# Fitting a nanobody to a helical patch on arsenate reductase

The nanobody in this series covers a mostly helical surface of arsenate reductase, where aromatic and aliphatic side chains lie among glutamines and charged residues, with a short loop alongside. Every structure and binding verdict here is computed from a model of the interface, not measured.

Target sequence: MLEVYLGNNTNTNQDLLTILTTYGVAYRCTKACEVNREIILSLFAKTTDCFELLSPRFLRFKSQYSISLNEMIQLILQKPDQNLRLPLIVCQNHVYPAIGLDEVRTFLPRQVKEELFQASLMKQVTG

Starting nanobody: QVQLVESGGGVVQPGRSLRLSCAASGFIDSINIIGWYRQAPGKQRELVARIIVTVGSTNYADSVKGRFTISRDNSKNTMYLQMNSLKPEDTAVYYCAADEDFGDDDEFDHWGQGTQVTVSS

The two are predicted to dock like this:
Amino acid sequence: MLEVYLGNNTNTNQDLLTILTTYGVAYRCTKACEVNREIILSLFAKTTDCFELLSPRFLRFKSQYSISLNEMIQLILQKPDQNLRLPLIVCQNHVYPAIGLDEVRTFLPRQVKEELFQASLMKQVTG
Amino acid sequence: QVQLVESGGGVVQPGRSLRLSCAASGFIDSINIIGWYRQAPGKQRELVARIIVTVGSTNYADSVKGRFTISRDNSKNTMYLQMNSLKPEDTAVYYCAADEDFGDDDEFDHWGQGTQVTVSS
Repeated sequence: MLEVYLGNNTNTNQDLLTILTTYGVAYRCTKACEVNREIILSLFAKTTDCFELLSPRFLRFKSQYSISLNEMIQLILQKPDQNLRLPLIVCQNHVYPAIGLDEVRTFLPRQVKEELFQASLMKQVTG
Repeated sequence: QVQLVESGGGVVQPGRSLRLSCAASGFIDSINIIGWYRQAPGKQRELVARIIVTVGSTNYADSVKGRFTISRDNSKNTMYLQMNSLKPEDTAVYYCAADEDFGDDDEFDHWGQGTQVTVSS
């Protein structure tokens, strides 16, 4: 089961989830507005460098101030879509930030990817 | 729309103090950063002080550290700049500025009209 954390871009969200749904990948999604402190802490626990989950703009902003971890989380939560690299996927206790449509296809089951490759080959041979 | 109005500027002798005020009105709930910038004649506009609205953390220019203090009165949507030990080099137009996101200084969304501070003997 994938945990999918969505940004605010409706078209990107729809395209990403359509790929997962079309190929029968089980997932649970969370909107940016539903992100809370417990989610941030959970994501940070699944990476060795939590700054990789934060947007470059937020990192530049943060570097100008001396703020605690709690204050940083509070600021992230004010605009999660801007401050986190969304969309992101949690898979097998590992976080994959900034997922695009090409990257999301790597989460399809191996059998599905093999079937799509074989169907593409058969179309070229028979057609 | 957000509106920012500065007040409290004037002419003072070196070593004296002034307190600037910035009153904010309009759709201010989305403001994340508010602060003071200044521009002397022939110079570029520069940061003086800013504060993150929700957490109260501050950032000061090195040239004013220990002399200037930024503060807020949340009940009045007013920000203050207490300027102590004023020097002739502090002579400038002081602008109140506010930003709705976490961007760089030169990309702040809202600016006041400015208030003149002149420090001379």

Numbering runs sequentially along each chain and follows no antibody scheme. At the start, the binder's CDR1 reaches target F61, CDR2 covers residues from F61 to Q78, and CDR3 combines hydrophobic packing with salt bridges. Each design mutates the incumbent, the best binder so far, and is compared with it.

## D101Q

Problem: What happens when an acid in CDR3 becomes a neutral amide?

Solution: Predicted binding is reduced, so D101 stays. The aspartate forms a salt bridge with target R57, whereas the glutamine variant cannot be placed reliably on the target. Losing the charge pair is the likely cost.

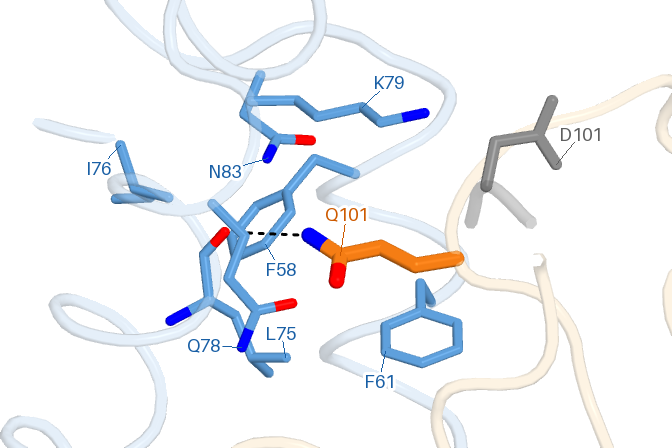
D101Q, with the old side chain in gray, the new one in orange, and target residues including F58, F61 and K79 in blue. Dashes in these pictures mark polar contacts in a single prediction; the text goes by what most predictions agree on, which may be fewer bonds.

## N32S

Problem: Does a smaller polar residue suit this CDR1 position?

Solution: N32S comes out behind in the prediction and is dropped. Binder N32 only grazes target Q78 and K79, and the serine variant has no dependable bound model. Such faint contacts do not explain the loss.

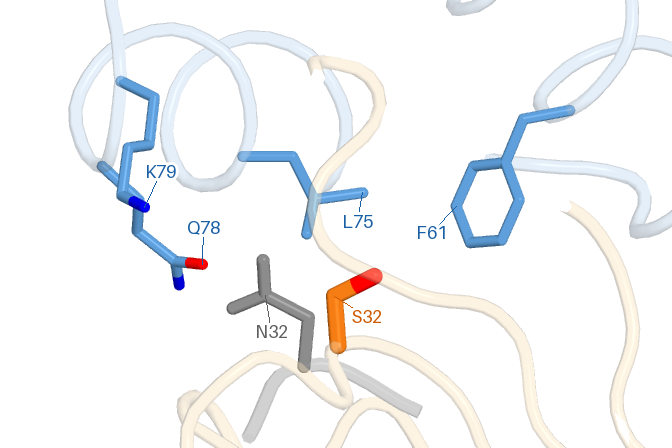
N32S near target F61, L75, Q78 and K79.

## T54L+S57K

Problem: How do leucine and lysine compare with two small hydroxyl residues in CDR2?

Solution: The pair is expected to enhance affinity and joins the incumbent. Binder T54 hydrogen bonds to target Q78, while L54 packs against Q74, L75 and Q78. Binder S57 hardly reaches the target, but K57 lies on I67, hydrogen bonds to the S66 backbone and forms a salt bridge with E71. Elsewhere, binder D101 gains a hydrogen bond to target Q82. Longer reach plausibly helps at both positions, though neither mutation can be credited alone.

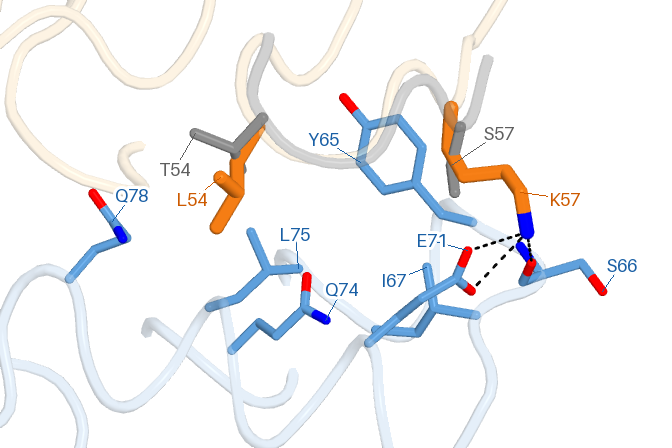
T54L+S57K beside target S66, I67, E71, Q74, L75 and Q78.

## T58A

Problem: What does trimming a CDR2 threonine to alanine do?

Solution: Predicted binding is essentially unchanged, and the incumbent stands. Either side chain only brushes target Y65, so there seems to be little direct contact to gain or lose.

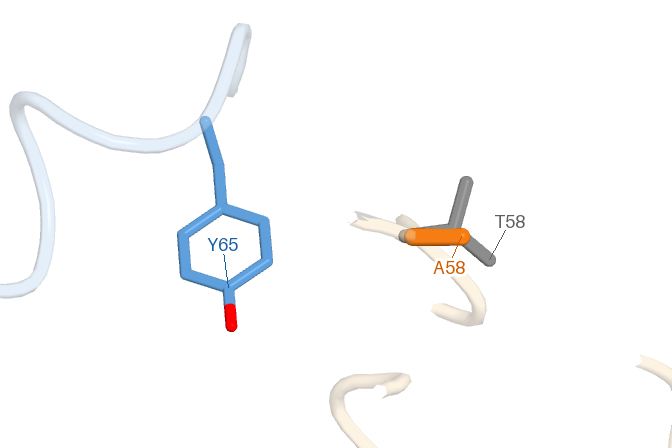
T58A next to target Y65.

## I52M

Problem: Can flexible methionine stand in for a branched isoleucine in CDR2?

Solution: The predicted effect is strongly negative, and I52 remains. It nestles against target F61, Y65 and L75, while the methionine variant finds no convincing placement. Both residues are hydrophobic, which suggests that shape matters here.

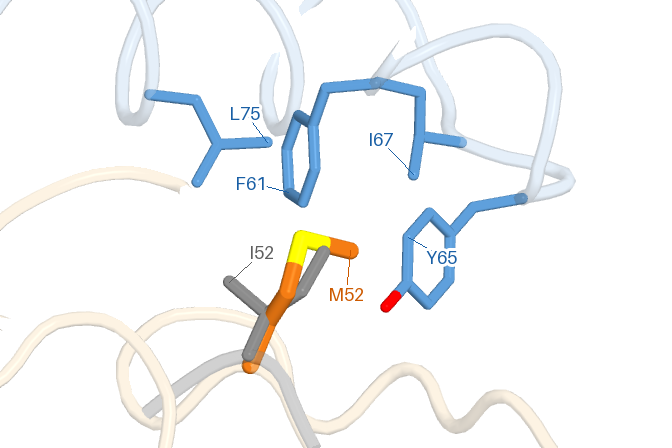
I52M among target F61, Y65, I67 and L75.

## I52W

Problem: How does a large aromatic ring fare at the same position?

Solution: I52W falls far behind in the prediction and is discarded. With tryptophan, the bound arrangement is uncertain. The space between target F61, Y65 and L75 probably suits compact, branched isoleucine better than a longer or bulkier residue.

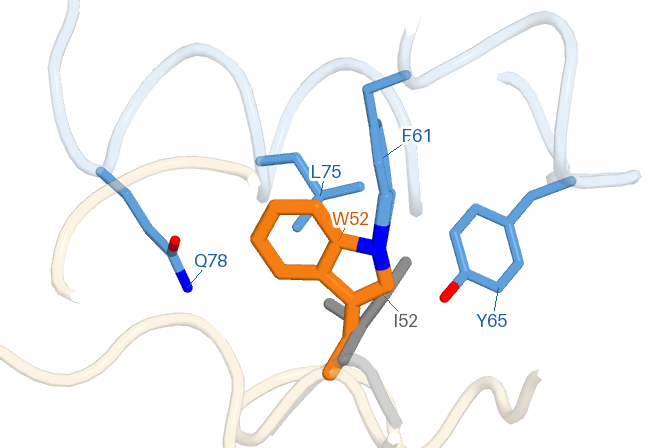
I52W among target F61, Y65, L75 and Q78.

## L54N

Problem: Does an amide suit a CDR2 position that faces target glutamines?

Solution: L54N is expected to reduce affinity sharply, so leucine is kept. Its packing on target Q74, L75 and Q78 gives way to an unreliable model. Glutamines have nonpolar methylene groups beneath their polar tips, and leucine may cover these better than asparagine can.

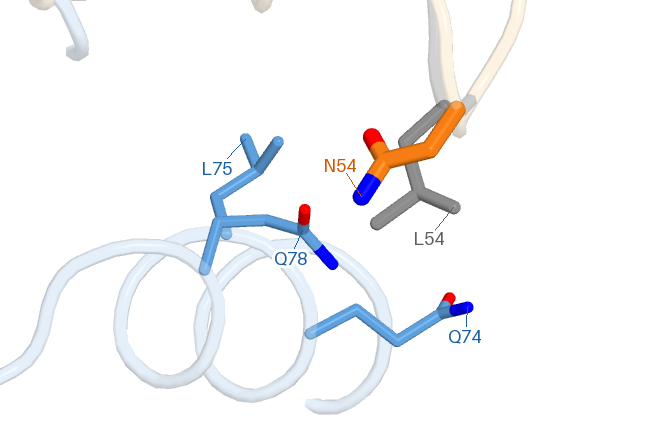
L54N facing target Q74, L75 and Q78.

## F102M

Problem: What follows from exchanging a CDR3 phenyl ring for methionine?

Solution: Predicted binding is improved, and M102 is carried forward. Binder F102 touches target F58, F61, L75, Q78 and N83, whereas M102 rests on R57, F58 and F61. Binder K57 also gains packing on target E71, although the hydrogen bonds from binder K57 to the S66 backbone and from binder D101 to Q82 disappear. A flexible chain may settle more comfortably against the target's rings, but the contacts alone do not account for the gain.

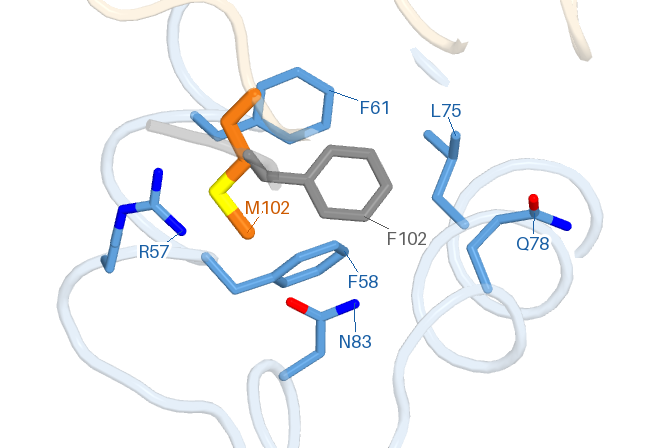
F102M with target R57, F58, F61, L75, Q78 and N83.

## R50L

Problem: Can leucine replace the arginine at the start of CDR2?

Solution: The design comes out far behind in the prediction, leaving R50 in place. Arginine hydrogen bonds to target Q64 and Y65, and the leucine variant has no trustworthy binding geometry. Leucine's shorter side chain cannot donate hydrogen bonds, a plausible reason for the drop.

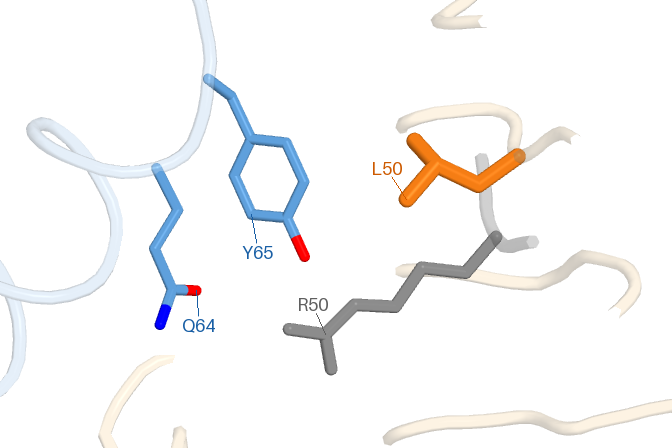
R50L beside target Q64 and Y65.

## T58A

Problem: How does this alanine perform now that the binder carries M102?

Solution: This time the predicted effect is positive, and A58 enters the incumbent. Threonine and alanine still make only glancing contact with target Y65, so the contacts offer no explanation. The effect may depend on the surrounding sequence or reflect variation between predictions.

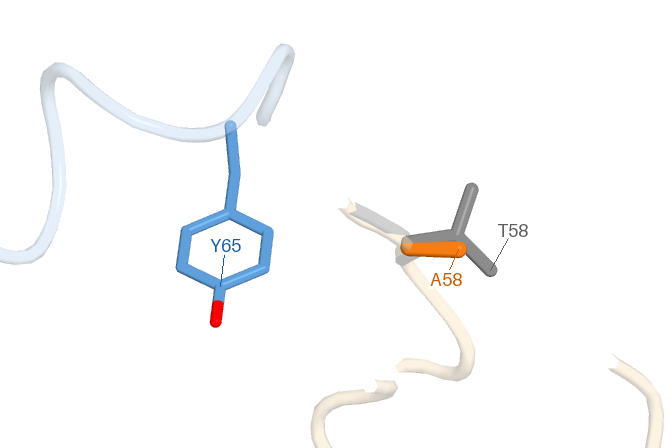
T58A alongside target Y65.

## I33L+D101Y

Problem: What comes of pairing an isomer swap in CDR1 with a tyrosine in CDR3?

Solution: Together they are expected to reduce affinity, and neither is kept. Binder L33 packs on target F61, as I33 does. Binder Y101 lies against target R57, K79 and Q82 and hydrogen bonds to Q82, but D101's salt bridges to R57 and K79 are gone, as is binder D104's to R57. Lost charge pairing would fit the D101Q result too, though I33L may contribute.

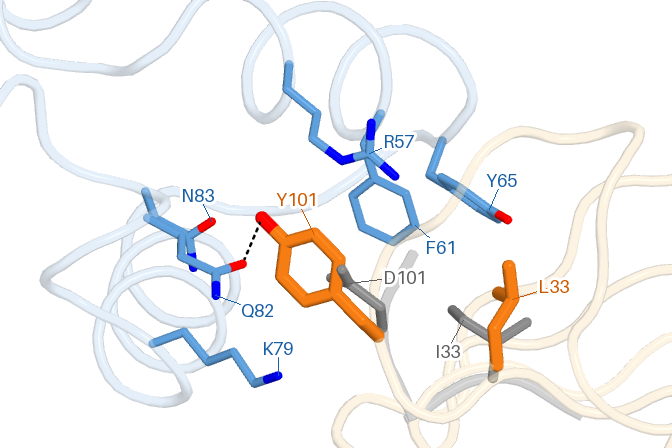
I33L+D101Y with target R57, F61, K79 and Q82.

## L54F

Problem: How does a larger hydrophobic residue behave at binder position 54?

Solution: Predicted binding is greatly reduced, so L54 stays. Phenylalanine still meets target Q74 and Q78 but loses leucine's contact with L75, and binder D101 loses its salt bridge to target K79. Taken with L54N, this suggests a site that needs both nonpolar character and leucine's shape.

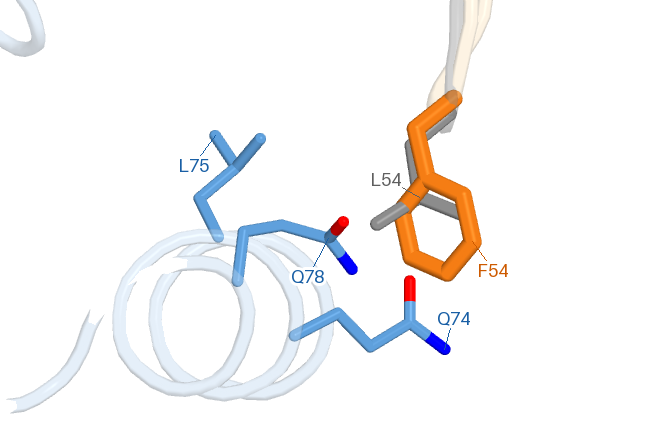
L54F facing target Q74, L75 and Q78.

## R50K+N59F

Problem: What if CDR2 presents lysine and phenylalanine to target Q64 and Y65?

Solution: The predicted effect is heavily negative, and the incumbent holds. Binder R50 hydrogen bonds to both target residues, while N59 bonds to the Q64 backbone and packs on Y65. The double mutant cannot be positioned with confidence. Lysine may keep the charge without matching arginine's bonding geometry, or phenylalanine may crowd the site; this design cannot separate the two.

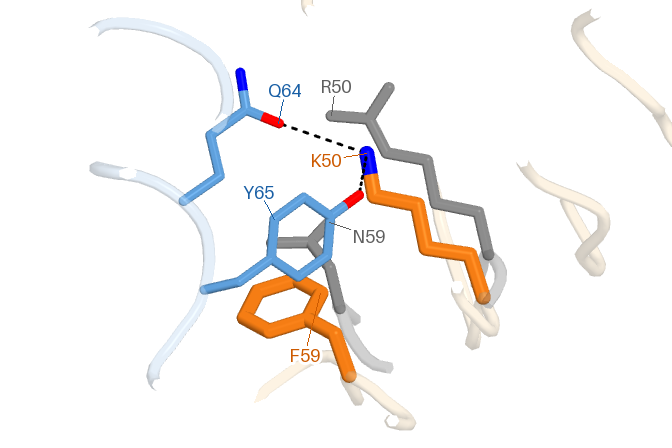
R50K+N59F beside target Q64 and Y65.

## K57F+E100Q

Problem: What happens when a CDR2 lysine and a CDR3 glutamate both become uncharged?

Solution: A large loss of affinity is expected, and both mutations are set aside. Binder K57 packs on target I67 and E71 and pairs with the latter's charge, while binder E100 has a backbone hydrogen bond to target K79. No reliable complex emerges for the variant. Since glutamine could preserve a backbone bond, K57F is the likelier cause, though it is not tested alone.

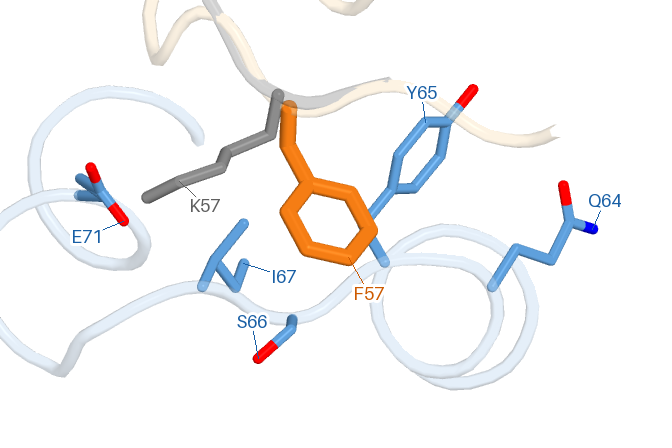
K57F near target Y65, I67 and E71, with the variant laid onto the earlier design's pose.

## N59I

Problem: Does a branched hydrocarbon suit the place of this CDR2 asparagine?

Solution: N59I comes out ahead in the prediction and is adopted. Binder N59 hydrogen bonds to the backbone of target Q64 and rests on Y65. Isoleucine gives up that bond and packs on both residues. Because water competes for hydrogen bonds, trading one for nonpolar contact can pay off, as it may here.

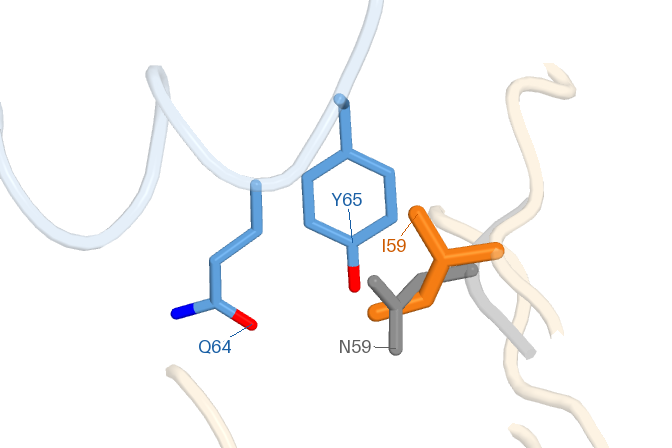
N59I against target Q64 and Y65.

## I33W+R50Y

Problem: How do aromatic residues in CDR1 and CDR2 fare opposite the target's rings?

Solution: Predicted binding drops steeply, and the pair is rejected. In the incumbent, I33 packs on target F61 and R50 hydrogen bonds to target Y65. The variant has no credible docking arrangement, perhaps because of added bulk, the missing arginine or both.

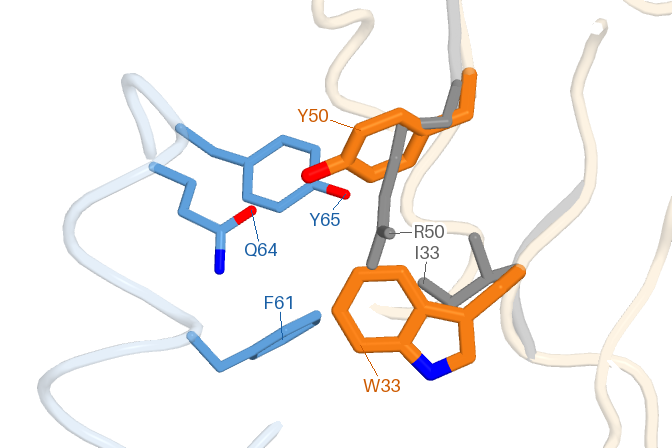
I33W+R50Y near target F61, Q64 and Y65, with the variant overlaid on the earlier design's pose.

## R50Y

Problem: What does the tyrosine do on its own?

Solution: R50Y also lands far behind in the prediction, so arginine stays. R50 hydrogen bonds to target Y65, while the tyrosine variant's placement is doubtful even with I33 intact. Every replacement tried here accompanies a large predicted loss, suggesting that arginine's reach and guanidinium group are hard to imitate.

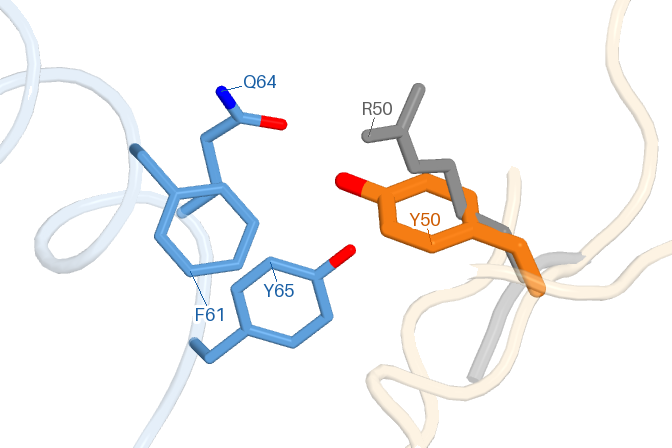
R50Y near target F61, Q64 and Y65, with the variant superimposed on the earlier design's pose.

## T54L+S57K+T58A+N59I+F102M

The best design of the series carries these mutations and comes out far ahead of the start in the prediction. Its interface is modelled with moderate confidence.

Final nanobody: QVQLVESGGGVVQPGRSLRLSCAASGFIDSINIIGWYRQAPGKQRELVARIIVLVGKAIYADSVKGRFTISRDNSKNTMYLQMNSLKPEDTAVYYCAADEDMGDDDEFDHWGQGTQVTVSS

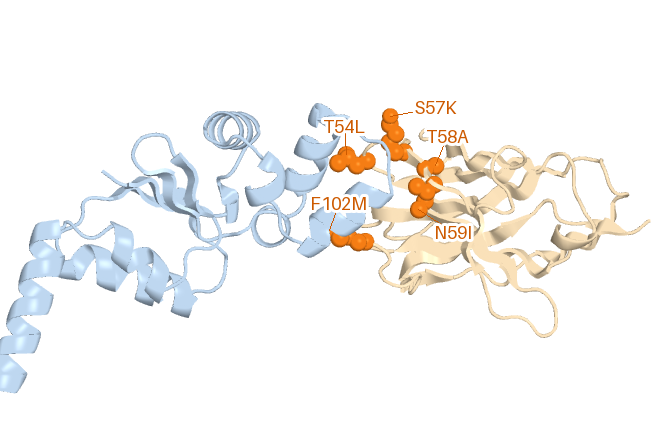
The whole final complex, with the target in pale blue, the binder in pale orange and side chains that differ from the start as orange spheres.

## What this target wants from a binder

The predictions favor medium-sized, nonaromatic hydrophobic side chains over the target's F58, F61, Y65 and L75. Binder I33 meets F61, I52 fits among F61, Y65 and L75, L54 and V55 cover L75 and its helical neighbors, I59 rests on Q64 and Y65, and M102 lies against R57, F58 and F61.

Around that patch, they favor matched polar partners: binder R50 hydrogen bonding to target Y65, binder K57 pairing with target E71, and binder D101 and D104 facing target R57, with D101 also reaching K79. Binder A58 is retained without a clear interface role.

The predictions argue against replacing R50, neutralizing D101, or changing the shape of I52 or L54. They also discourage answering the target's rings with more rings: every design that introduces an aromatic residue, alone or with another mutation, comes out behind.